Interviewer: The target is a late embryogenesis abundant protein LEA-2 subgroup domain-containing protein from a Chlorobiota bacterium.

Target sequence: MKEVQFRIGSVSGVSIGGVNVRGKSKVTDFSVSETIALANKVASKSLPLSITVNLEARNPNESVQGNGISMNGIATLRSMEWRLLIDGVPTISGIIQGPITLPAGGETVIIPITTEFNLFSVFEERGYAGMAKLAFALANPGSANVSVTVDAKPVIETFFGNMTYPDRITIIEKEFN

Starting minibinder: MSPEELIEEIMEELREYEKEFIEIAEELDKYMDEDYDFKDEEAKEEADAAFEELEKLFRKYDKKLTKLNKLIKELN

The predicted pose of the binder on its target:
Amino acid sequence: MKEVQFRIGSVSGVSIGGVNVRGKSKVTDFSVSETIALANKVASKSLPLSITVNLEARNPNESVQGNGISMNGIATLRSMEWRLLIDGVPTISGIIQGPITLPAGGETVIIPITTEFNLFSVFEERGYAGMAKLAFALANPGSANVSVTVDAKPVIETFFGNMTYPDRITIIEKEFN
Amino acid sequence: MSPEELIEEIMEELREYEKEFIEIAEELDKYMDEDYDFKDEEAKEEADAAFEELEKLFRKYDKKLTKLNKLIKELN
């Protein structure tokens, strides 16, 4: 019985205070109307960063059938507690509620996590300029200077019963498990 | 006030805001094109000071922009 494998396939949907920042890297990249949407939030120190982390899961187990024996290789993600880390700093946690079917044979299943946290709550020590640089780095996938990871505790049901993970697993960009 | 007069007032306030925003944003952009980390404490202080000017702009227009945004939504 092989373990289910996880990775972060992509990060998308990055917005600040409700303004989509995909493709923005400079303050002058904001339109007047976008800055109107931000102004009240900046003044009140409530700057939510919204982000979608697209997890990918795959189940490498095979289904077996022959000689009157049938073993279903399907795995089911029943739940998964998760915590989002940006540059190694915990930001927010949650739980994915299943069931999510993970077909036998290694087909990739996309499990999006859409969440938000207040930049001032987590990264206040960086100042406004540092928080802006962080947001721009997150909005431009493949930036060398920001890391996104998820640590998680999945509950996987298989034909042979529950697969338990004794410790939290670290899910990183591009590399399964 | 007529709808036309209200719209023109909104547009004039937006033009003034835009002028001030662009001036500050161009200064801020000097620090956004640099490496992710600041090169030294002086650079960080300069960047934070420039961002403080942006915060002051937002406070100067805070209530007016909130009211204008609400009016724009109601007109649409």

Designer: Every structure and outcome here is a computed prediction, with no lab measurement behind it.

Interviewer: Would D to F at position 33 of the binder disrupt binding?

Designer: Yes, predicted binding weakens. This loop aspartate only grazes the target's K26, and phenylalanine yields no reliable pose. So small a contact doesn't explain the loss.

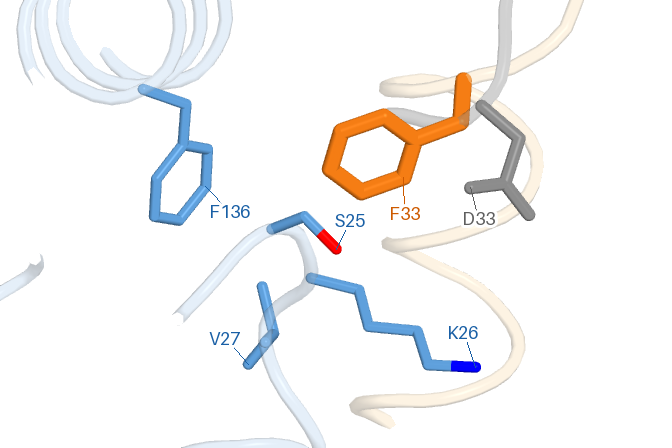
D33F near target S25, K26 and V27, with the old side chain gray, the new orange and target residues blue. Only one of the repeated predictions is pictured each time, with dashes for its possible hydrogen bonds; the discussion ignores those that don't recur across predictions.

Interviewer: Could F to M at position 21, D to V at 29, Y to K at 36 and A to L at 47 boost binding?

Designer: No, predicted binding drops sharply, leaving no dependable pose. In the starting binder, F21 rests on target T35, D29 hydrogen-bonds to V27 and T28, Y36 to D87 and R126, and A47 brushes A129. Valine cannot make those side-chain hydrogen bonds, but no mutation is isolated.

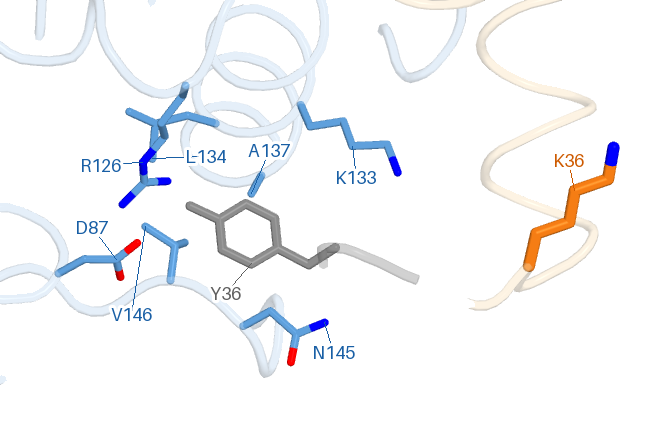
Y36K laid onto the earlier pose, near target D87, R126 and K133.

Interviewer: What is the net effect of Y to K at position 36 with D to N at 48?

Designer: A large predicted loss, again without a trustworthy pose. Binder D48, in helix 2, lightly touches target R126 through A129. Lysine at 36 puts positive charge near the target's R126 and K133, a possible problem in both variants carrying it.

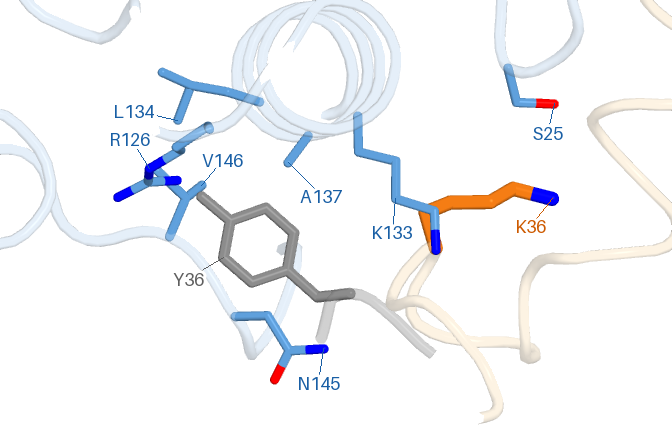
Y36K laid onto the earlier pose, near target R126, K133 and L134.

Interviewer: Claim: Y to N at position 36 makes a better binder. Agree or disagree?

Designer: Disagree; it's predicted to be about equal. Asparagine keeps only the packing on target K133, while binder M32 picks up A132. The tyrosine's hydrogen bonds look dispensable. The starting design remains the running best.

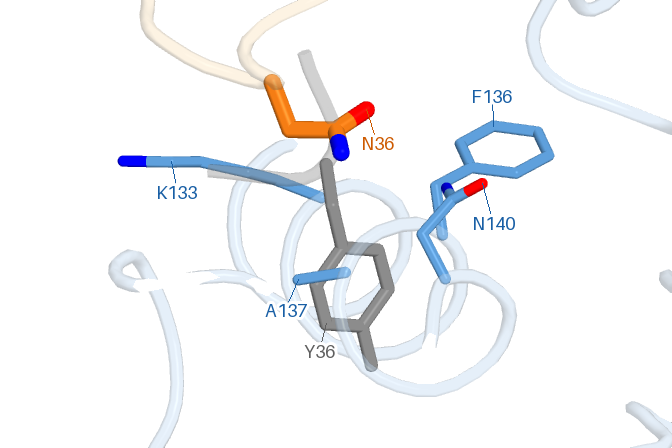
Y36N near target K133, F136 and A137, with the old binder laid onto the new pose.

Interviewer: Would L to A at position 54 with E to G at 55 disrupt binding?

Designer: No, predicted binding improves greatly, making this the running best. Binder L54 has no lasting contact and E55 grazes target V42. Both replacements skim A39, and glycine also skims V42 and A43. In the binder's helix 1, F21 gains target I36 and A39, and I22 gains V32. Trimming helix 2 may let the hydrophobic surfaces settle together.

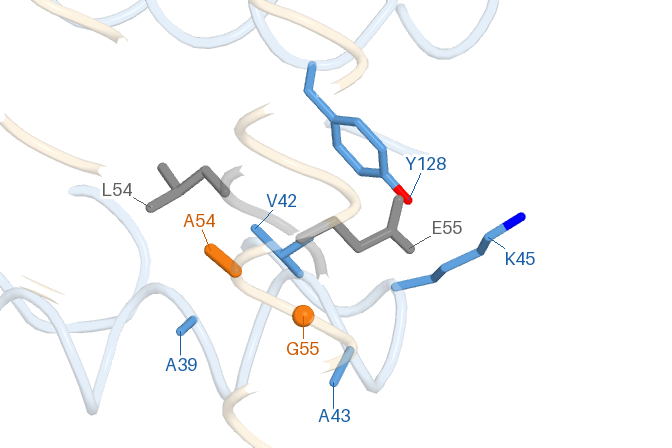
L54A and E55G beside target A39, V42 and A43.

Interviewer: Could E to M at position 34 with E to H at 52 boost binding?

Designer: No, the model predicts a steep decline. Binder M34 gains a backbone hydrogen bond to target K133, and H52 packs on Y128, which glutamate only brushes. However, binder F21 loses A39, and D48 loses its hydrogen bond to A129. Added contacts needn't mean a better interface.

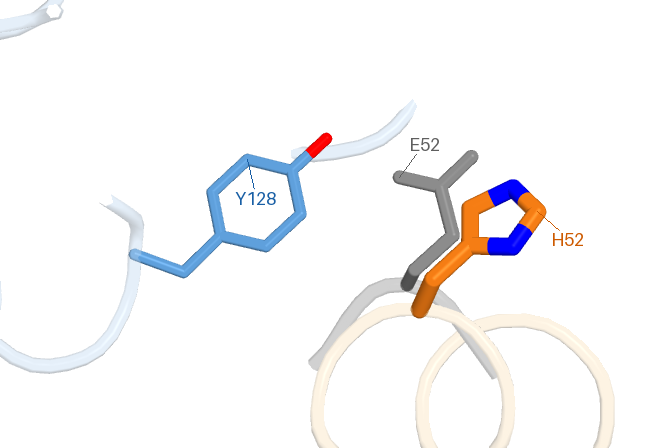
E52H beside target Y128.

Interviewer: What is the net effect of E to F at position 18?

Designer: A large predicted loss. The binder's glutamate lies against target V32, and with phenylalanine no convincing pose emerges. A rigid ring may fit poorly here, despite the hydrophobic neighbor.

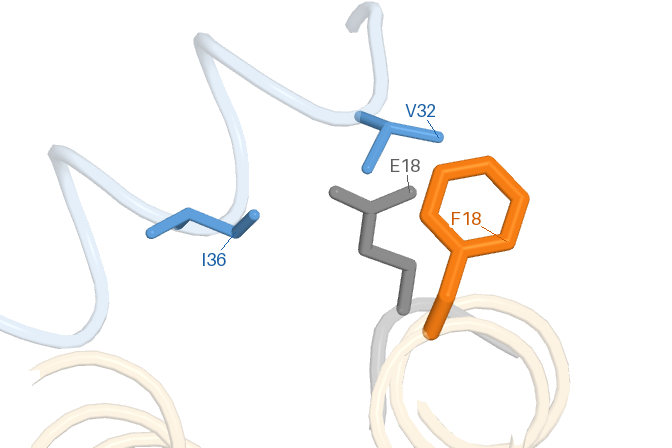
E18F near target V32 and I36.

Interviewer: Claim: F to M at position 21, E to D at 52, A to I at 54 and R to A at 59 beat the running best. Agree?

Designer: Disagree; predicted binding is much worse. Binder F21 packs on target T35, I36 and A39, whereas methionine only grazes the last two. Alanine loses R59's packing and hydrogen bond at target A43. Binder I54 presses on A39, and D52 still just brushes Y128. The lost packing could matter, though blame can't be divided.

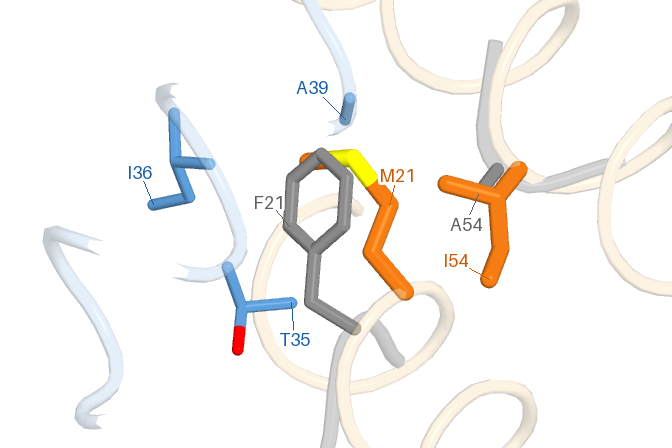
F21M and A54I facing target T35, I36 and A39.

Interviewer: Would E to P at position 16, Y to A at 36, D to N at 48 and F to Y at 58 disrupt binding?

Designer: Yes, it's predicted to weaken. Binder A36 keeps target K133 but loses S25 and F136, while N48 adds G127 and Y58 adds A43. Position 16 makes no steady contact, but proline could distort helix 1, where F21 loses target T35.

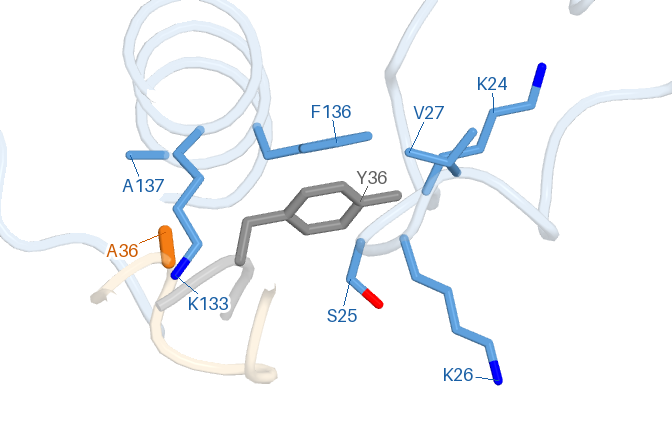
Y36A near target S25, K133 and F136.

Interviewer: Could D to N at position 48 alone boost binding?

Designer: Yes, the prediction improves, and this becomes the running best. Asparagine keeps the hydrogen bonds to the backbone of target Y128 and A129 and adds packing on G127. Binder K44 trades a hydrogen bond to R126 for packing. The neutral amide seems to suit this spot, so the earlier losses involving it probably come from its companions.

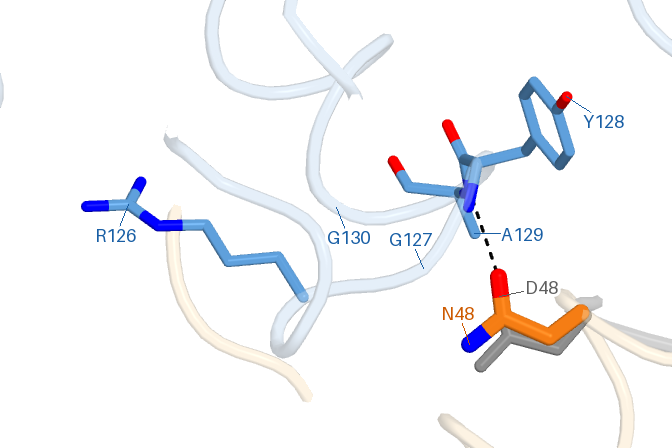
D48N beside target G127, Y128 and A129.

Interviewer: What is the net effect of E to K at position 18, Y to F at 31, D to E at 35 and F to Y at 38?

Designer: No net effect is predicted, so the running best stays. The pose shifts. Binder K18 leaves target V32, and Y38 moves from A129, G130 and K133 to E125 and R126. Binder positions 31 and 35 lose backbone hydrogen bonds to K133, but M32 gains one, perhaps compensating.

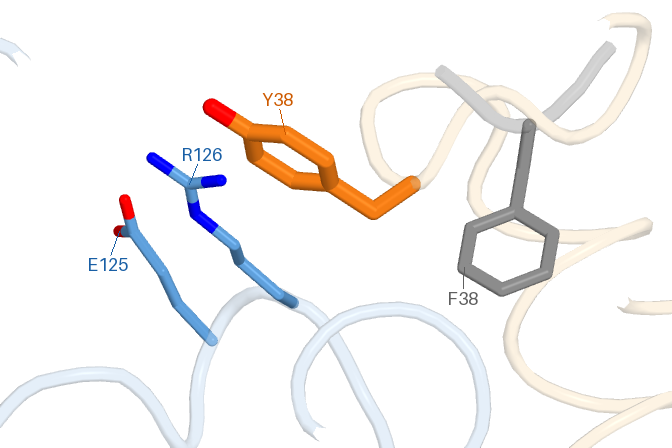
F38Y near target E125 and R126, with the old binder laid onto the new pose.

Interviewer: Claim: F to D at position 38 makes a better binder. Agree?

Designer: Disagree; it's predicted to bind far worse. The binder's loop phenylalanine covers target A129, G130 and K133, while aspartate holds no steady contact. Binder F21 and I22 also lose packing, suggesting the ring helps seat the whole binder.

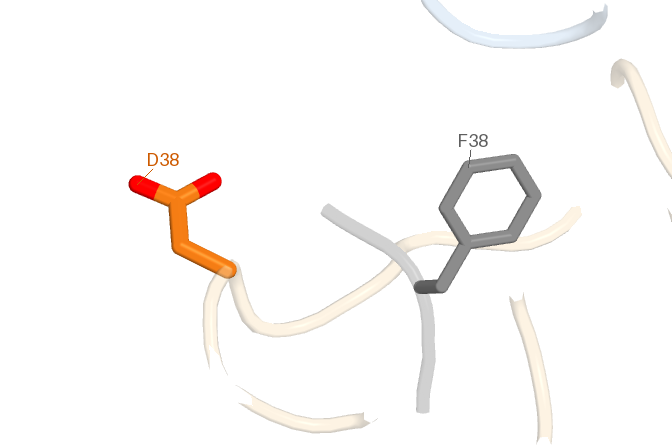
F38D, with the old binder laid onto the new pose and no target residue close enough to draw.

Interviewer: Would E to K at positions 12 and 26, D to E at 33 and F to Y at 58 disrupt binding?

Designer: No, predicted binding strengthens, and all four enter the running best. Binder K26 now packs on target T28, and E33 takes over from Y31 in making a backbone hydrogen bond to K133. Binder Y58 keeps I36, A39 and N40 but loses A43, and K12 stays off the interface. No single mutation can take the credit.

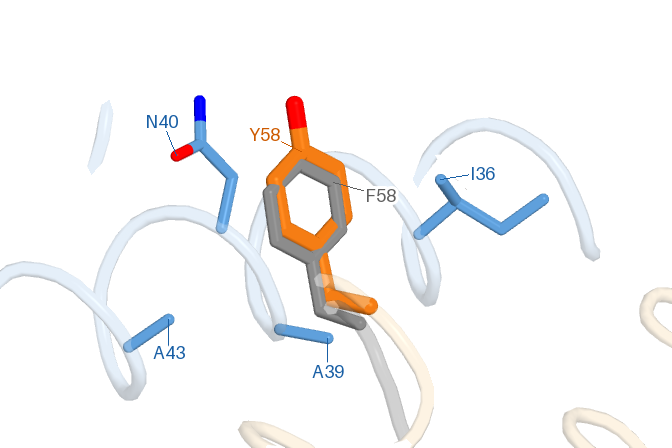
F58Y against target I36, A39 and N40.

Interviewer: Could A to V at position 25, L to W at 28, Y to S at 31 and F to Q at 38 boost binding?

Designer: No, predicted binding falls steeply, with no credible pose. Binder A25 and L28 sit against target V27, where larger side chains may crowd. The variant also removes the rings of binder Y31, which grazes A129 and K133, and F38, now resting on R126.

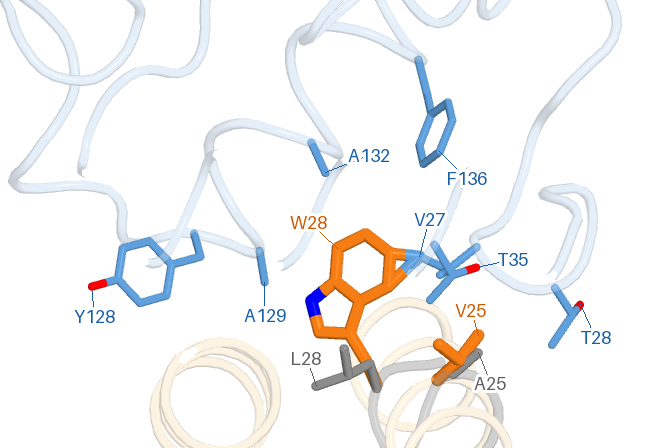
A25V and L28W near target V27, T28 and F136.

Interviewer: What is the net effect of F to N at position 38 with Y to V at 61?

Designer: A large predicted loss. Binder N38 lets go of target R126, and V61 hardly reaches I36, which the tyrosine packs against. This fits a need for a ring at 38, though position 61 may contribute.

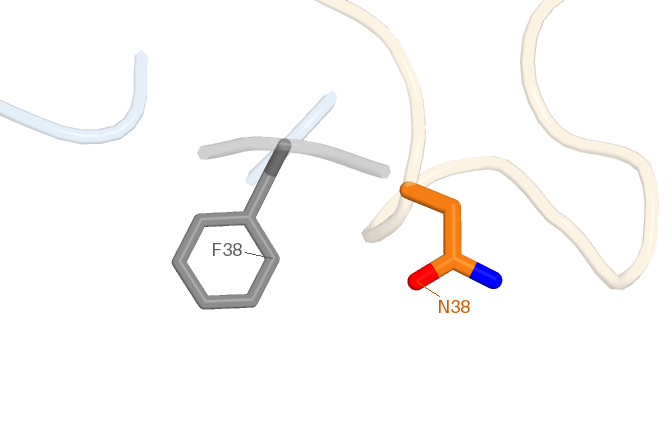
F38N, with the old binder laid onto the new pose and no target residue close enough to draw.

Interviewer: Claim: M to Y at position 32 with G to Y at 55 beats the running best. Agree?

Designer: Disagree; modelled binding is much worse. Binder M32 nestles among target K26, V27, A129, A132, K133 and F136. Tyrosine keeps only A129 and K133, despite hydrogen-bonding to A129's backbone. Binder Y55 packs on V42 and A43, and the pose shifts. Either ring may be too bulky.

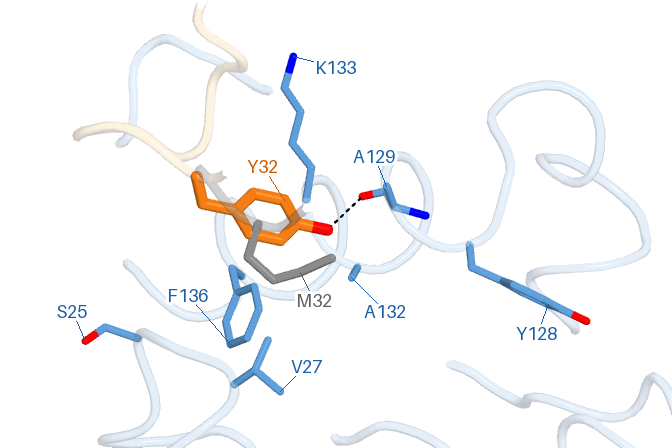
M32Y among target V27, A129, K133 and F136.

Interviewer: Would Y to Q at position 58 disrupt binding?

Designer: Yes, predicted binding declines. Glutamine keeps target A39 and N40 but loses I36, and binder F21 loses T35 and A39. The ring probably helps hold this hydrophobic cluster together.

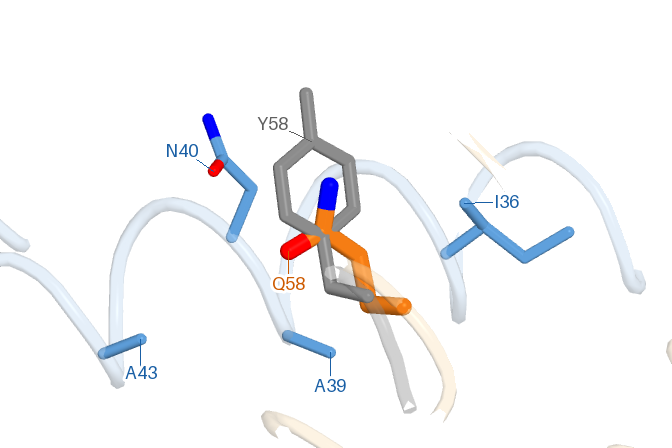
Y58Q beside target I36, A39 and N40.

Interviewer: Could N to L at position 48 with F to W at 51 boost binding?

Designer: No, a large drop is predicted. Leucine cannot replace binder N48's hydrogen bond to the backbone of target Y128, and it loses contact. Binder W51 keeps Y128 and A129 and adds V42. The missing bond or the extra bulk could be responsible.

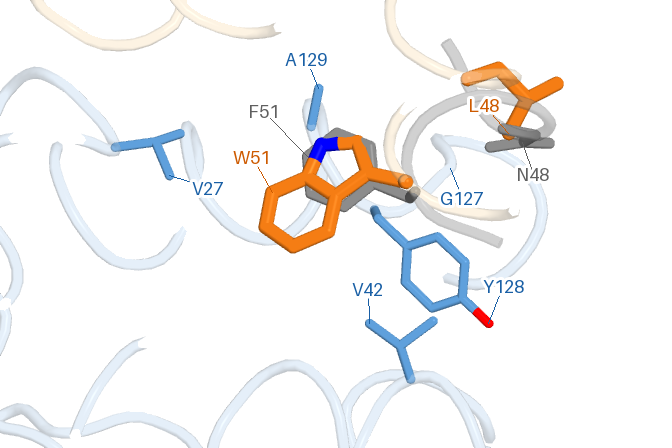
N48L and F51W near target V42, Y128 and A129.

Interviewer: Which design comes out best overall?

Designer: The one carrying E to K at positions 12 and 26, D to E at 33, D to N at 48, L to A at 54, E to G at 55 and F to Y at 58. It is predicted to bind far better than the start, with a confidently modelled interface.

Final sequence: MSPEELIEEIMKELREYEKEFIEIAKELDKYMEEDYDFKDEEAKEEANAAFEEAGKLYRKYDKKLTKLNKLIKELN

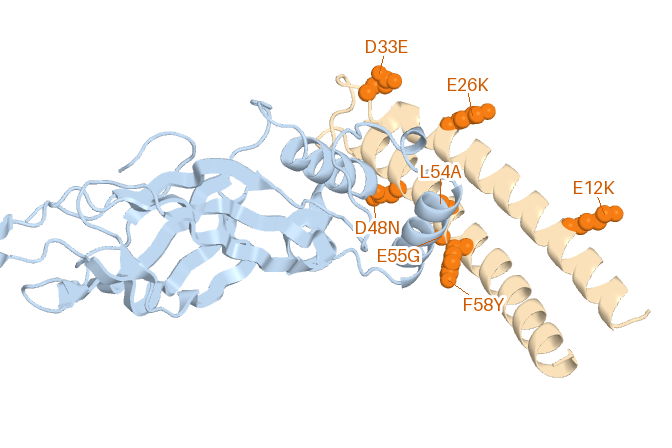
The final complex, with the target pale blue, the binder pale orange and changed side chains as orange spheres.

Interviewer: What does this target want from a binder?

Designer: The predictions favor covering two helical patches. Against target T35 through A43, they favor rings at binder positions 21, 58 and 61, with small residues at 54 and 55. Against target R126 through F136, they favor flexible methionine at binder 32, a ring at 38, asparagine at 48 and phenylalanine at 51. Binder A25, L28 and the hydrogen-bonding D29 meet the target around V27 and T28, though they are only mutated in groups.

Single mutations argue against phenylalanine at binder 18 or 33, aspartate at 38 and glutamine at 58. Combined mutations suggest, less firmly, avoiding lysine at 36, proline in helix 1 and extra bulk at 25, 28, 32, 51, 54 or 55.